The surface this nanobody covers on CutA, a bacterial divalent-cation tolerance protein, takes in parts of two helices, the loops beside them and a few strand residues. It mixes aliphatic side chains and prolines with tyrosines and several acidic groups. Nothing here comes from a binding experiment: both the structures and the effects of mutations are computed predictions.

The CutA sequence: MLVVSCTVPSVEVAQAISRVVVMEGLCACVNQIPNVVSYYVYEGEFCEDEELLLLMKTSEQNYQALEARLKELHPYDVPEIIASPITEGSPEYLSWMKSTLK

The starting nanobody, a 116-residue VHH: EVQLVESGGGLVQAGGSLRLSCAASGSISGVDIVGWYRQAPGKQRVVVASIASGGGTYYSNSVKGRFTISRDNAKNTVYLQMNSLKPEDTAVYYCWLLYASTGSYWGQGTQVTVSS

A model of the two together, with the target as the first chain:
């Protein structure tokens, strides 16, 4: 099982993505974290952006389909999409994730 | 496939106003999000304003109180009214539509230049 992190530029994009990936069975759950500030360098320029962070709970089997879907829905050319393994979790919650995921 | 064409950009003095239009080749009544993004020289393209299908609006902090997004579903057109323009608003402005079922579409962009 994976937690996939994806930043989005606005609440409207966050809501649209969250609805799609949950309803399509690509994610069991999505958490939205507002008021994220992103700092980075782009083409030699220091950047500071206000964004939202999505934490998406999914399976290794769904990751490639989830990534492809996120790229279709996300307004940025190179969206932040990174995955971390869930090494420990409550058995009841993990069982629920498996039952919800495609 | 939906095509988007932006217009209304140009050169304007600081403190001035412009109204951008985005004409869509198909119906926008079923779109999930309509939005305006901009790309300043050497910067990433970033959100300016958007309207969700439920009518909710979003404005970046840099444009709140100065810019107004609107839509005319009968004309399949999205607008951005830009007031109290600043040199920092100089960018290429892009129209963006999201259809959650199929994906998103970008216009070609229109240049806005605000001189001091």
């Amino acid at each position: 099982m994976l937690v996939v992190s994806c930043t989005v530029p606005s609440v409207e994009v966050a809501q649209a993505i969250s609805r799609v990936v949950v309803m399509e069975g690509l994610c069991a759950c999505v958490n939205q974290i507002p008021n994220v500030v992103s700092y980075y360098v782009y083409e030699g320029e220091f950047c500071e952006d206000e964004e939202l962070l999505l934490l998406m709970k999914t399976s290794e089997q769904n990751y490639q389909a989830l990534e492809a879907r996120l790229k279709e829905l996300h307004p940025y050319d190179v969206p932040e999409i990174i995955a971390s393994p869930i090494t420990e979790g409550s058995p009841e919650y993990l069982s629920w994730m498996k039952s919800t995921l495609k | 496939e939906v095509q988007l064409v932006e217009s209304g950009g140009g050169l304007v003095q600081a403190g001035g106003s412009l109204r951008l239009s985005c004409a869509a080749s198909g119906s926008i009544s079923g779109v999930d999000i309509v939005g305006w993004y901009r790309q300043a020289p050497g910067k990433q393209r970033v959100v300016v304003a958007s309207i969700a299908s439920g009518g909710g609006t979003y404005y970046s902090n840099s444009v709140k109180g100065r810019f107004t997004i609107s839509r005319d579903n009968a004309k399949n057109t999205v607008y951005l009214q830009m007031n109290s323009l600043k040199p920092e608003d100089t960018a290429v402005y892009y129209c963006w539509l999201l259809y959650a079922s199929t994906g998103s579409y970008w216009g070609q962009g229109t240049q806005v230049t605000v001189s001091s």

Numbering runs sequentially along each chain, with no antibody scheme. At the outset, the binder's CDR1 and CDR2 sit over target S10, E12 and V13, while CDR3 lies along target R69, E72, L73 and P75. The framework reaches target P9, Y40, Y42, E50, P75 and Y76. Every mutation is in the binder, and each mutant is built on and compared with the baseline, meaning the best design so far.

## Mutant 1: W96F and L98F

With W96F and L98F, predicted binding deteriorates sharply versus the baseline. In the original CDR3, W96 rests against target V13 and P75, and L98 against target L73. The mutant cannot be placed reliably, so there are no new contacts to read. Shrinking one hydrophobic side chain while enlarging its neighbour may spoil the fit, though either change could be responsible.

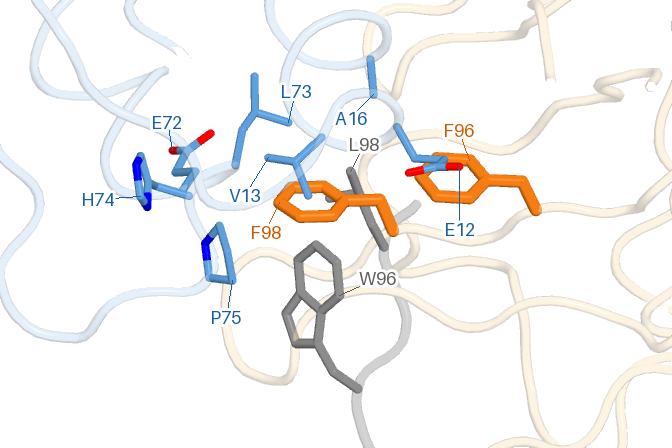
W96F and L98F near target V13, L73 and P75, with old side chains in gray, new ones in orange and target residues in blue. Here and below, any dashes link polar atoms that lie close in one sampled model; some don't hold up in repeat predictions, and the text doesn't count them.

## Mutant 2: I33A and A52L

If I33A and A52L were made, binding would probably be badly compromised. I33 in CDR1 covers target E12 and V13, and A52 in CDR2 also leans on E12. No dependable complex emerges. Alanine may leave a gap, leucine may crowd the glutamate, or both.

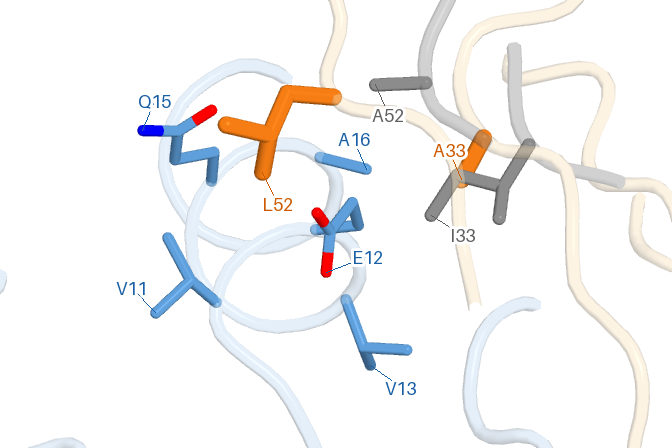
I33A and A52L beside target E12, V13 and A16.

## Mutant 3: Y58D and G103Y

Upon mutation to Y58D and G103Y, the complex is predicted to form far less readily. Y58 in CDR2 lies across target S10 and E12, while G103 in CDR3 only grazes target E72. The mutant's position is uncertain. Aspartate beside E12 could be repelled, but replacing a glycine with a large ring could also disturb CDR3.

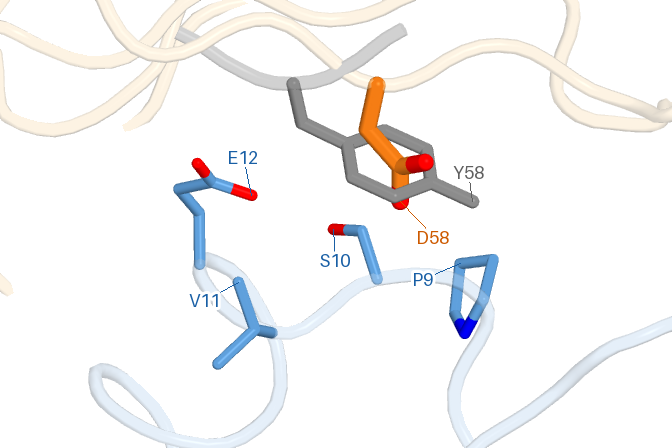
Y58D with target P9, S10, V11 and E12.

## Mutant 4: A52G and Y58S

Against the baseline, the A52G and Y58S variant wins on predicted affinity. G52 retains only marginal contact with target E12, but S58 hydrogen-bonds to it where the tyrosine simply lay against it. Binder S50 now meets E12 as well. My reading is that less bulk lets the glutamate settle among small polar groups, although the two mutations are not tested separately. Both go into the baseline.

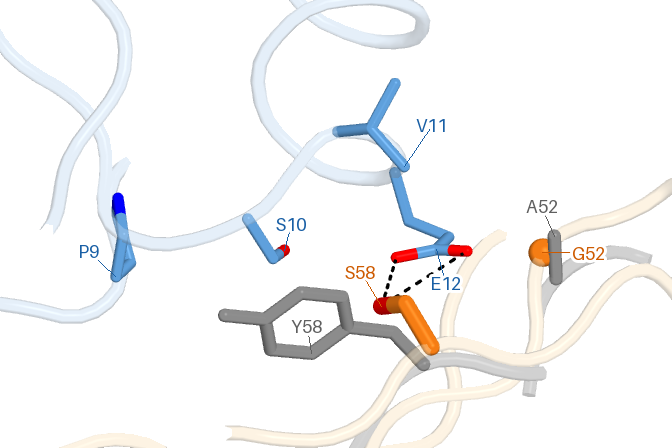
A52G and Y58S around target S10 and E12.

## Mutant 5: S50Y and S104A

S50Y with S104A renders the binder much less potent in the prediction. In this baseline, S50 in CDR2 sits against target E12 and hydrogen-bonds to it, whereas S104 in CDR3 only brushes target E72. No trustworthy binding mode is found. A tyrosine crowding E12 is the natural suspect, but S104A cannot be cleared.

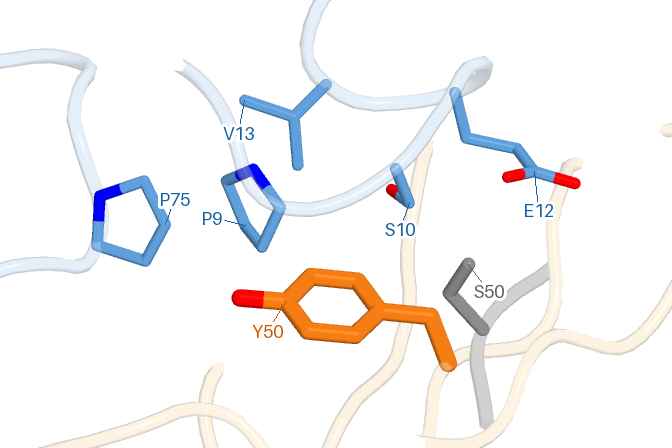
S50Y among target P9, S10, E12, V13 and P75.

## Mutant 6: S50N

With S50N, the binder may well hold the target more tightly, according to the prediction. Asparagine stays against target E12 but makes its hydrogen bond to target S10 instead. In the framework, V47 gains a backbone hydrogen bond to target Y76, while Y37 loses contact with target P9. The longer amide seems to span S10 and E12 and seat the binder a little differently. N50 joins the baseline.

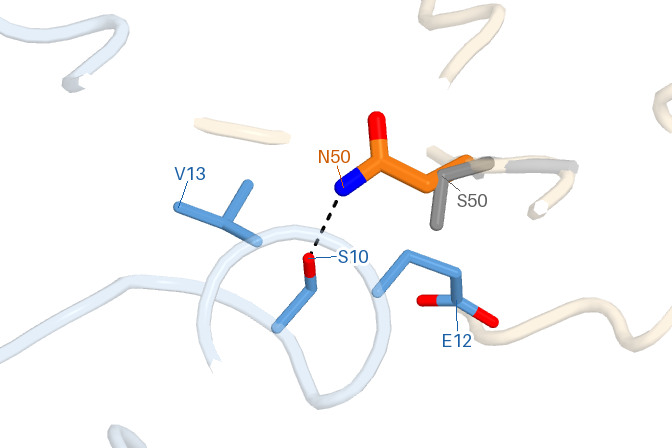
S50N next to target S10, E12 and V13.

## Mutant 7: G52I and L98Y

For G52I and L98Y, modelled binding falls far below the baseline, and the nanobody docks differently. G52 hardly reached target E12, whereas I52 lies against target V20, M23 and E24. L98 rested on target L73, whereas Y98 meets target V13 and A16 and hydrogen-bonds to the L73 backbone. The added bulk probably does not fit the original arrangement, and the new contacts do not appear to compensate.

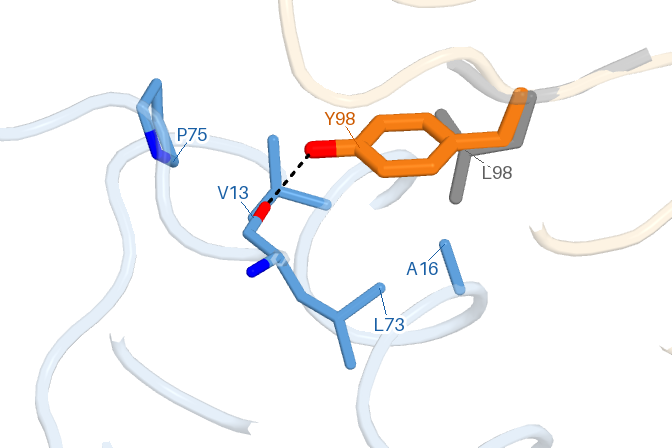
L98Y with target V13, A16, L73 and P75, the old binder overlaid on the new pose.

## Mutant 8: S58A and S101G

Making S58A and S101G would probably compromise binding. S58 hydrogen-bonds to target E12 through both backbone and side chain, and A58 keeps neither bond, though binder N50 picks one up to E12. Position 101 in CDR3 only skims target R69 before and after. The contacts point to the missing hydroxyl at 58, without excluding an effect of glycine on the loop.

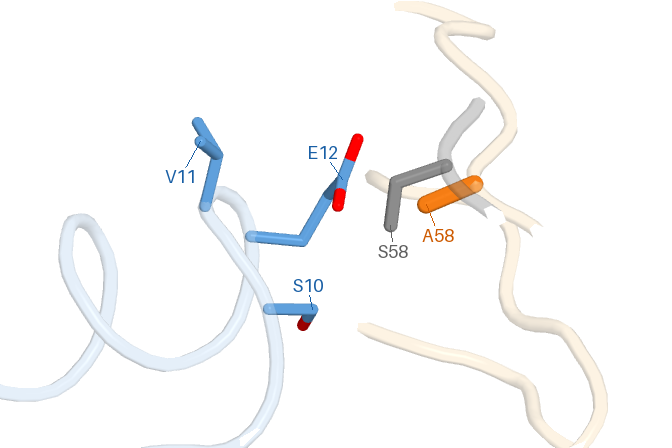
S58A facing target S10, V11 and E12.

## Mutant 9: D32E

Upon D32E, the modelled complex forms less readily. D32 in CDR1 has no consistent target contact, and the longer glutamate just reaches target A16, whose methyl group offers a charge nothing to pair with. So faint a contact does not really explain the loss.

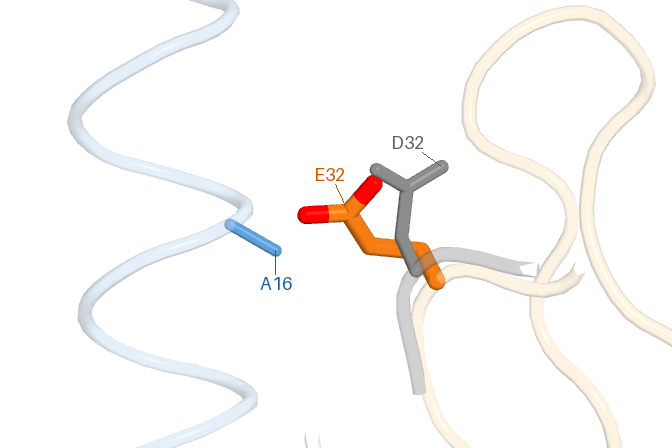
D32E near target A16.

## Mutant 10: W96Y

Against the baseline, the W96Y variant loses heavily on predicted affinity. Tryptophan spans target V13 and P75. Tyrosine keeps P75 and adds a hydrogen bond to the backbone of target L73, but gives up V13. This single mutation suggests that the broad indole ring is worth more here than an extra polar contact, which also fits the result with phenylalanine in mutant 1.

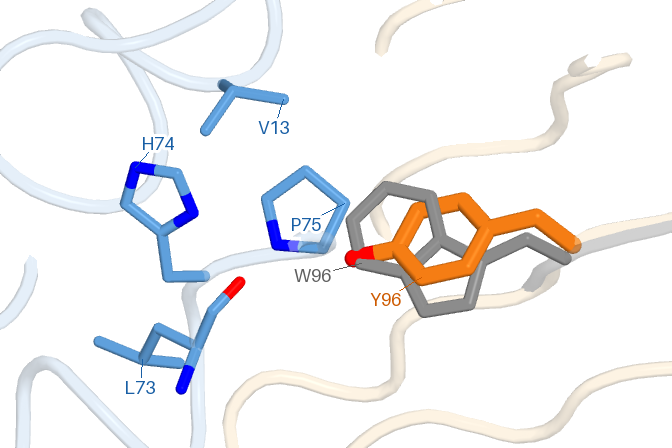
W96Y among target V13, L73, H74 and P75.

## Mutant 11: N50G

N50G makes the binder less potent in the model. Without a side chain, position 50 loses its hydrogen bond to target S10 and nearly all contact with target E12. Farther off, binder V47 loses its bond to target Y76, and binder N61 no longer nestles against target E50. Position 50 apparently needs a polar side chain to fill the space.

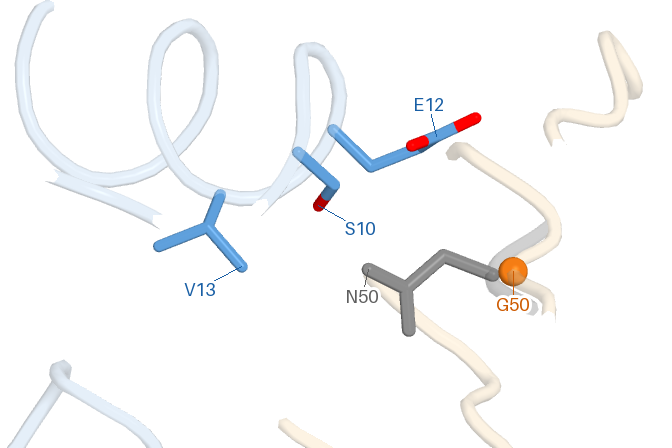
N50G beside target S10, E12 and V13.

## Mutant 12: S58N and S104D

With S58N and S104D, the binder may well grip far more weakly, the prediction suggests. The pair replaces the serine that bonds twice to target E12 and puts a negative charge at the fringe of target E72. No convincing pose results, so a poor fit at 58 and repulsion at 104 are both only possibilities.

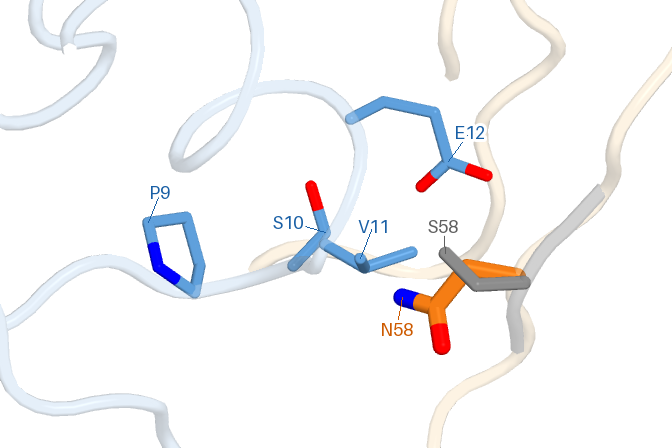
S58N with target S10, V11 and E12, the mutant overlaid on the earlier design's pose.

## Mutant 13: G52D and S58K

For G52D and S58K, computed binding deteriorates steeply. G52 sits at the edge of target E12 and S58 bonds to it, but the mutant cannot be docked with any certainty. Lysine might look like a good partner for glutamate, yet it is much longer than serine, and D52 brings a like charge close by. Either could be the problem.

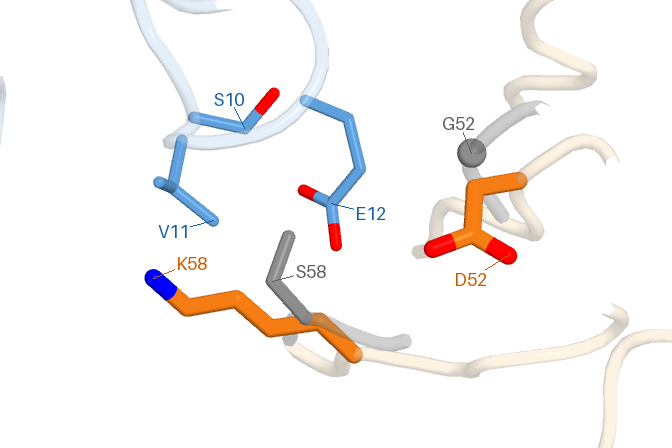
G52D and S58K around target S10, V11 and E12.

## Mutant 14: I33V and S101D

If I33V and S101D were made, binding would probably improve. I33 in this baseline touches target E12, V13 and A16, and the shorter valine keeps the first two. S101 grazed target R69, while D101 has no lasting contact, so there is no salt bridge to credit. A snugger fit at 33 or longer-range attraction to R69 is conceivable, but the contacts leave the gain unexplained. Both mutations are carried forward.

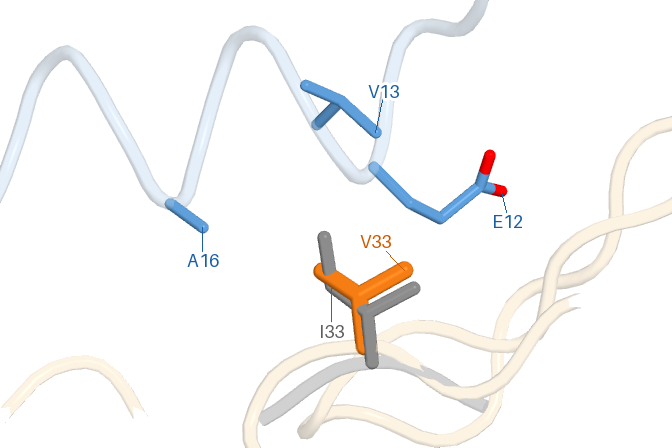
I33V against target E12, V13 and A16.

## Mutant 15: N50S and T57I

Upon N50S and T57I, the complex is expected to form about as readily. N50 hydrogen-bonds to target S10, while serine bonds to both S10 and E12. Position 57 in CDR2 stays peripheral to E12. The framework loses the V47 bond to target Y76 and a salt bridge the baseline makes from binder R45 to target D77. Gains and losses may roughly cancel, and the baseline keeps N50 and T57.

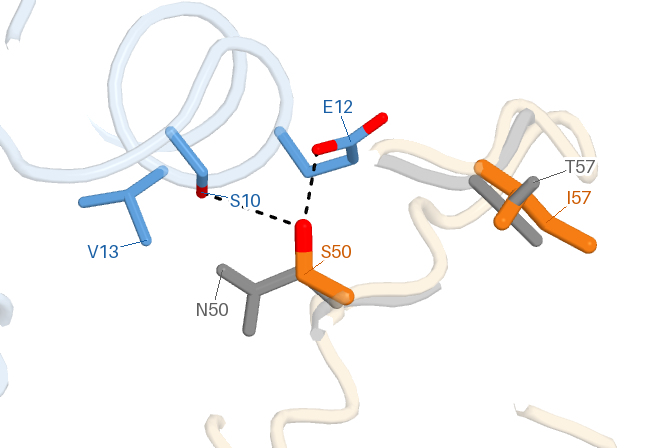
N50S and T57I with target S10, E12 and V13.

## Mutant 16: V33G and A100S

Against the baseline, the V33G and A100S variant loses by a wide margin on predicted affinity. Glycine abandons valine's contacts with target E12 and V13, and binder S58 loses its backbone bond to E12. Position 100 in CDR3 keeps its backbone hydrogen bond to target R69, and binder S104 even gains bonds to the backbone of target E72. The gap at 33 is the likelier cause, in line with alanine in mutant 2, though neither is tested alone.

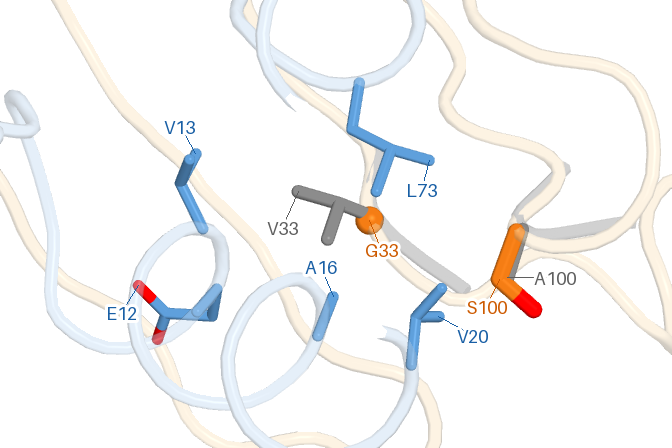
V33G and A100S with target E12, V13, A16, V20 and L73.

## Mutant 17: S58N

S58N alone renders the binder less potent, as computed. Both of serine's hydrogen bonds to target E12 disappear, and asparagine makes only glancing contact with target V11 and E12. Binder R45 and V47 lose their links to target D77 and Y76, and N50 sits less closely against target S10. Polarity is evidently not enough, and serine's short reach probably matters.

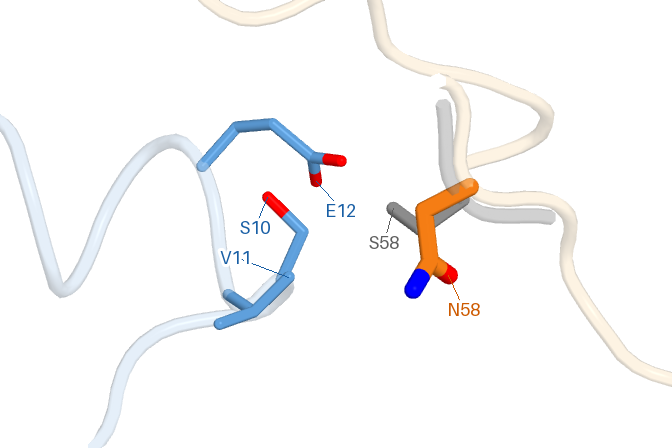
S58N facing target S10, V11 and E12.

## Mutant 18: I51K and S53Y

With I51K and S53Y, the binder may well bind much as before, going by the prediction. In CDR2, position 51 stays marginal to target E12, and position 53 goes from brushing target R19 to no regular contact. Binder T57 gains a backbone hydrogen bond to E12. Neither new side chain really engages the target, which may be why such large changes are tolerated. Neither is kept.

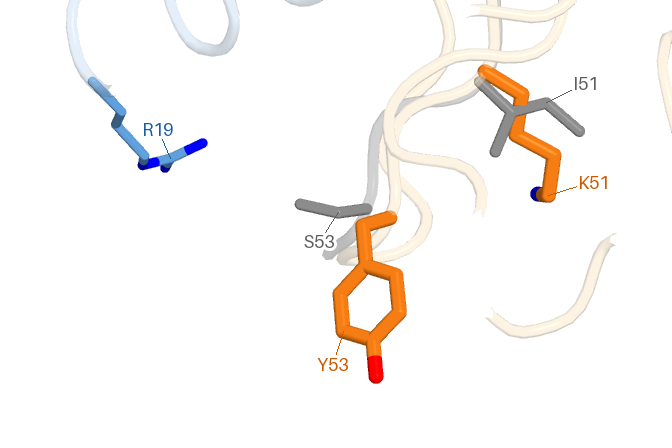
I51K and S53Y with target R19.

## Mutant 19: S104N

For S104N, predicted binding holds roughly steady versus the baseline. Serine scarcely meets target E72, while asparagine hydrogen-bonds to its backbone. Meanwhile, the salt bridge from binder R45 to target D77 is lost, perhaps offsetting that gain. S104 stays.

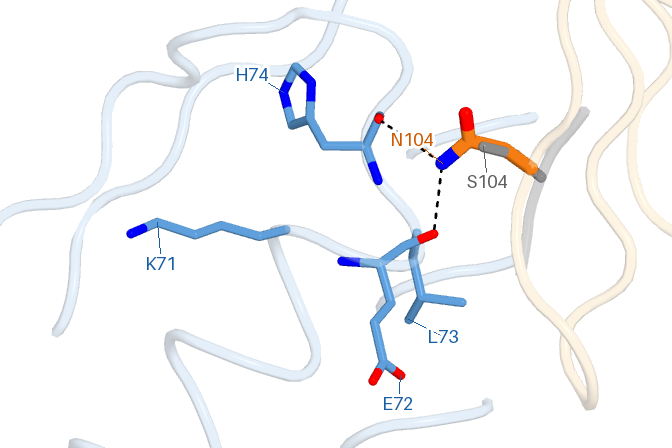
S104N alongside target K71, E72, L73 and H74.

## The resulting design and what CutA asks of a binder

The best design overall is mutant 14, which carries I33V, S50N, A52G, Y58S and S101D. Its predicted binding is far better than that of the starting nanobody, although its modelled interface is only moderately certain.

Its sequence: EVQLVESGGGLVQAGGSLRLSCAASGSISGVDVVGWYRQAPGKQRVVVANIGSGGGTSYSNSVKGRFTISRDNAKNTVYLQMNSLKPEDTAVYYCWLLYADTGSYWGQGTQVTVSS

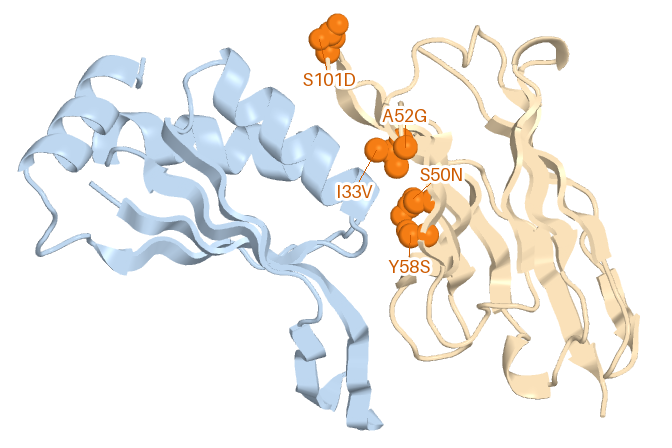
The final complex, with the target in pale blue, the binder in pale orange and side chains that differ from the start as orange spheres.

Around target S10 and E12, the predictions favor compact polar side chains with room beside them: serine at binder 58, asparagine or perhaps serine at 50, and glycine at 52. Over target V13, L73 and P75, they favor hydrophobic cover from valine at 33, tryptophan at 96 and leucine at 98. Of those three, only W96 is tested by a single mutation.

The framework completes the modelled interface. Binder Y37 and W106 meet target P75, V47 meets P9 and Y76, and Q44 meets Y40 and Y42. Binder N61 bonds to target E50, while binder K43 and R45 form salt bridges with target E45 and D77. None of these is mutated, so their individual worth is unknown.

The predictions argue against a smaller ring at 96, glycine at 50, asparagine at 58 and glutamate at 32. On the weaker evidence of paired mutations, they also disfavor bulk at 50, 52 or 98, very small residues at 33, and acidic side chains beside target E12 or E72. Binder positions 51, 53, 57 and 104 tolerate some change. Throughout, an added hydrogen bond is a poor trade when it comes with the loss of hydrophobic contact at target V13.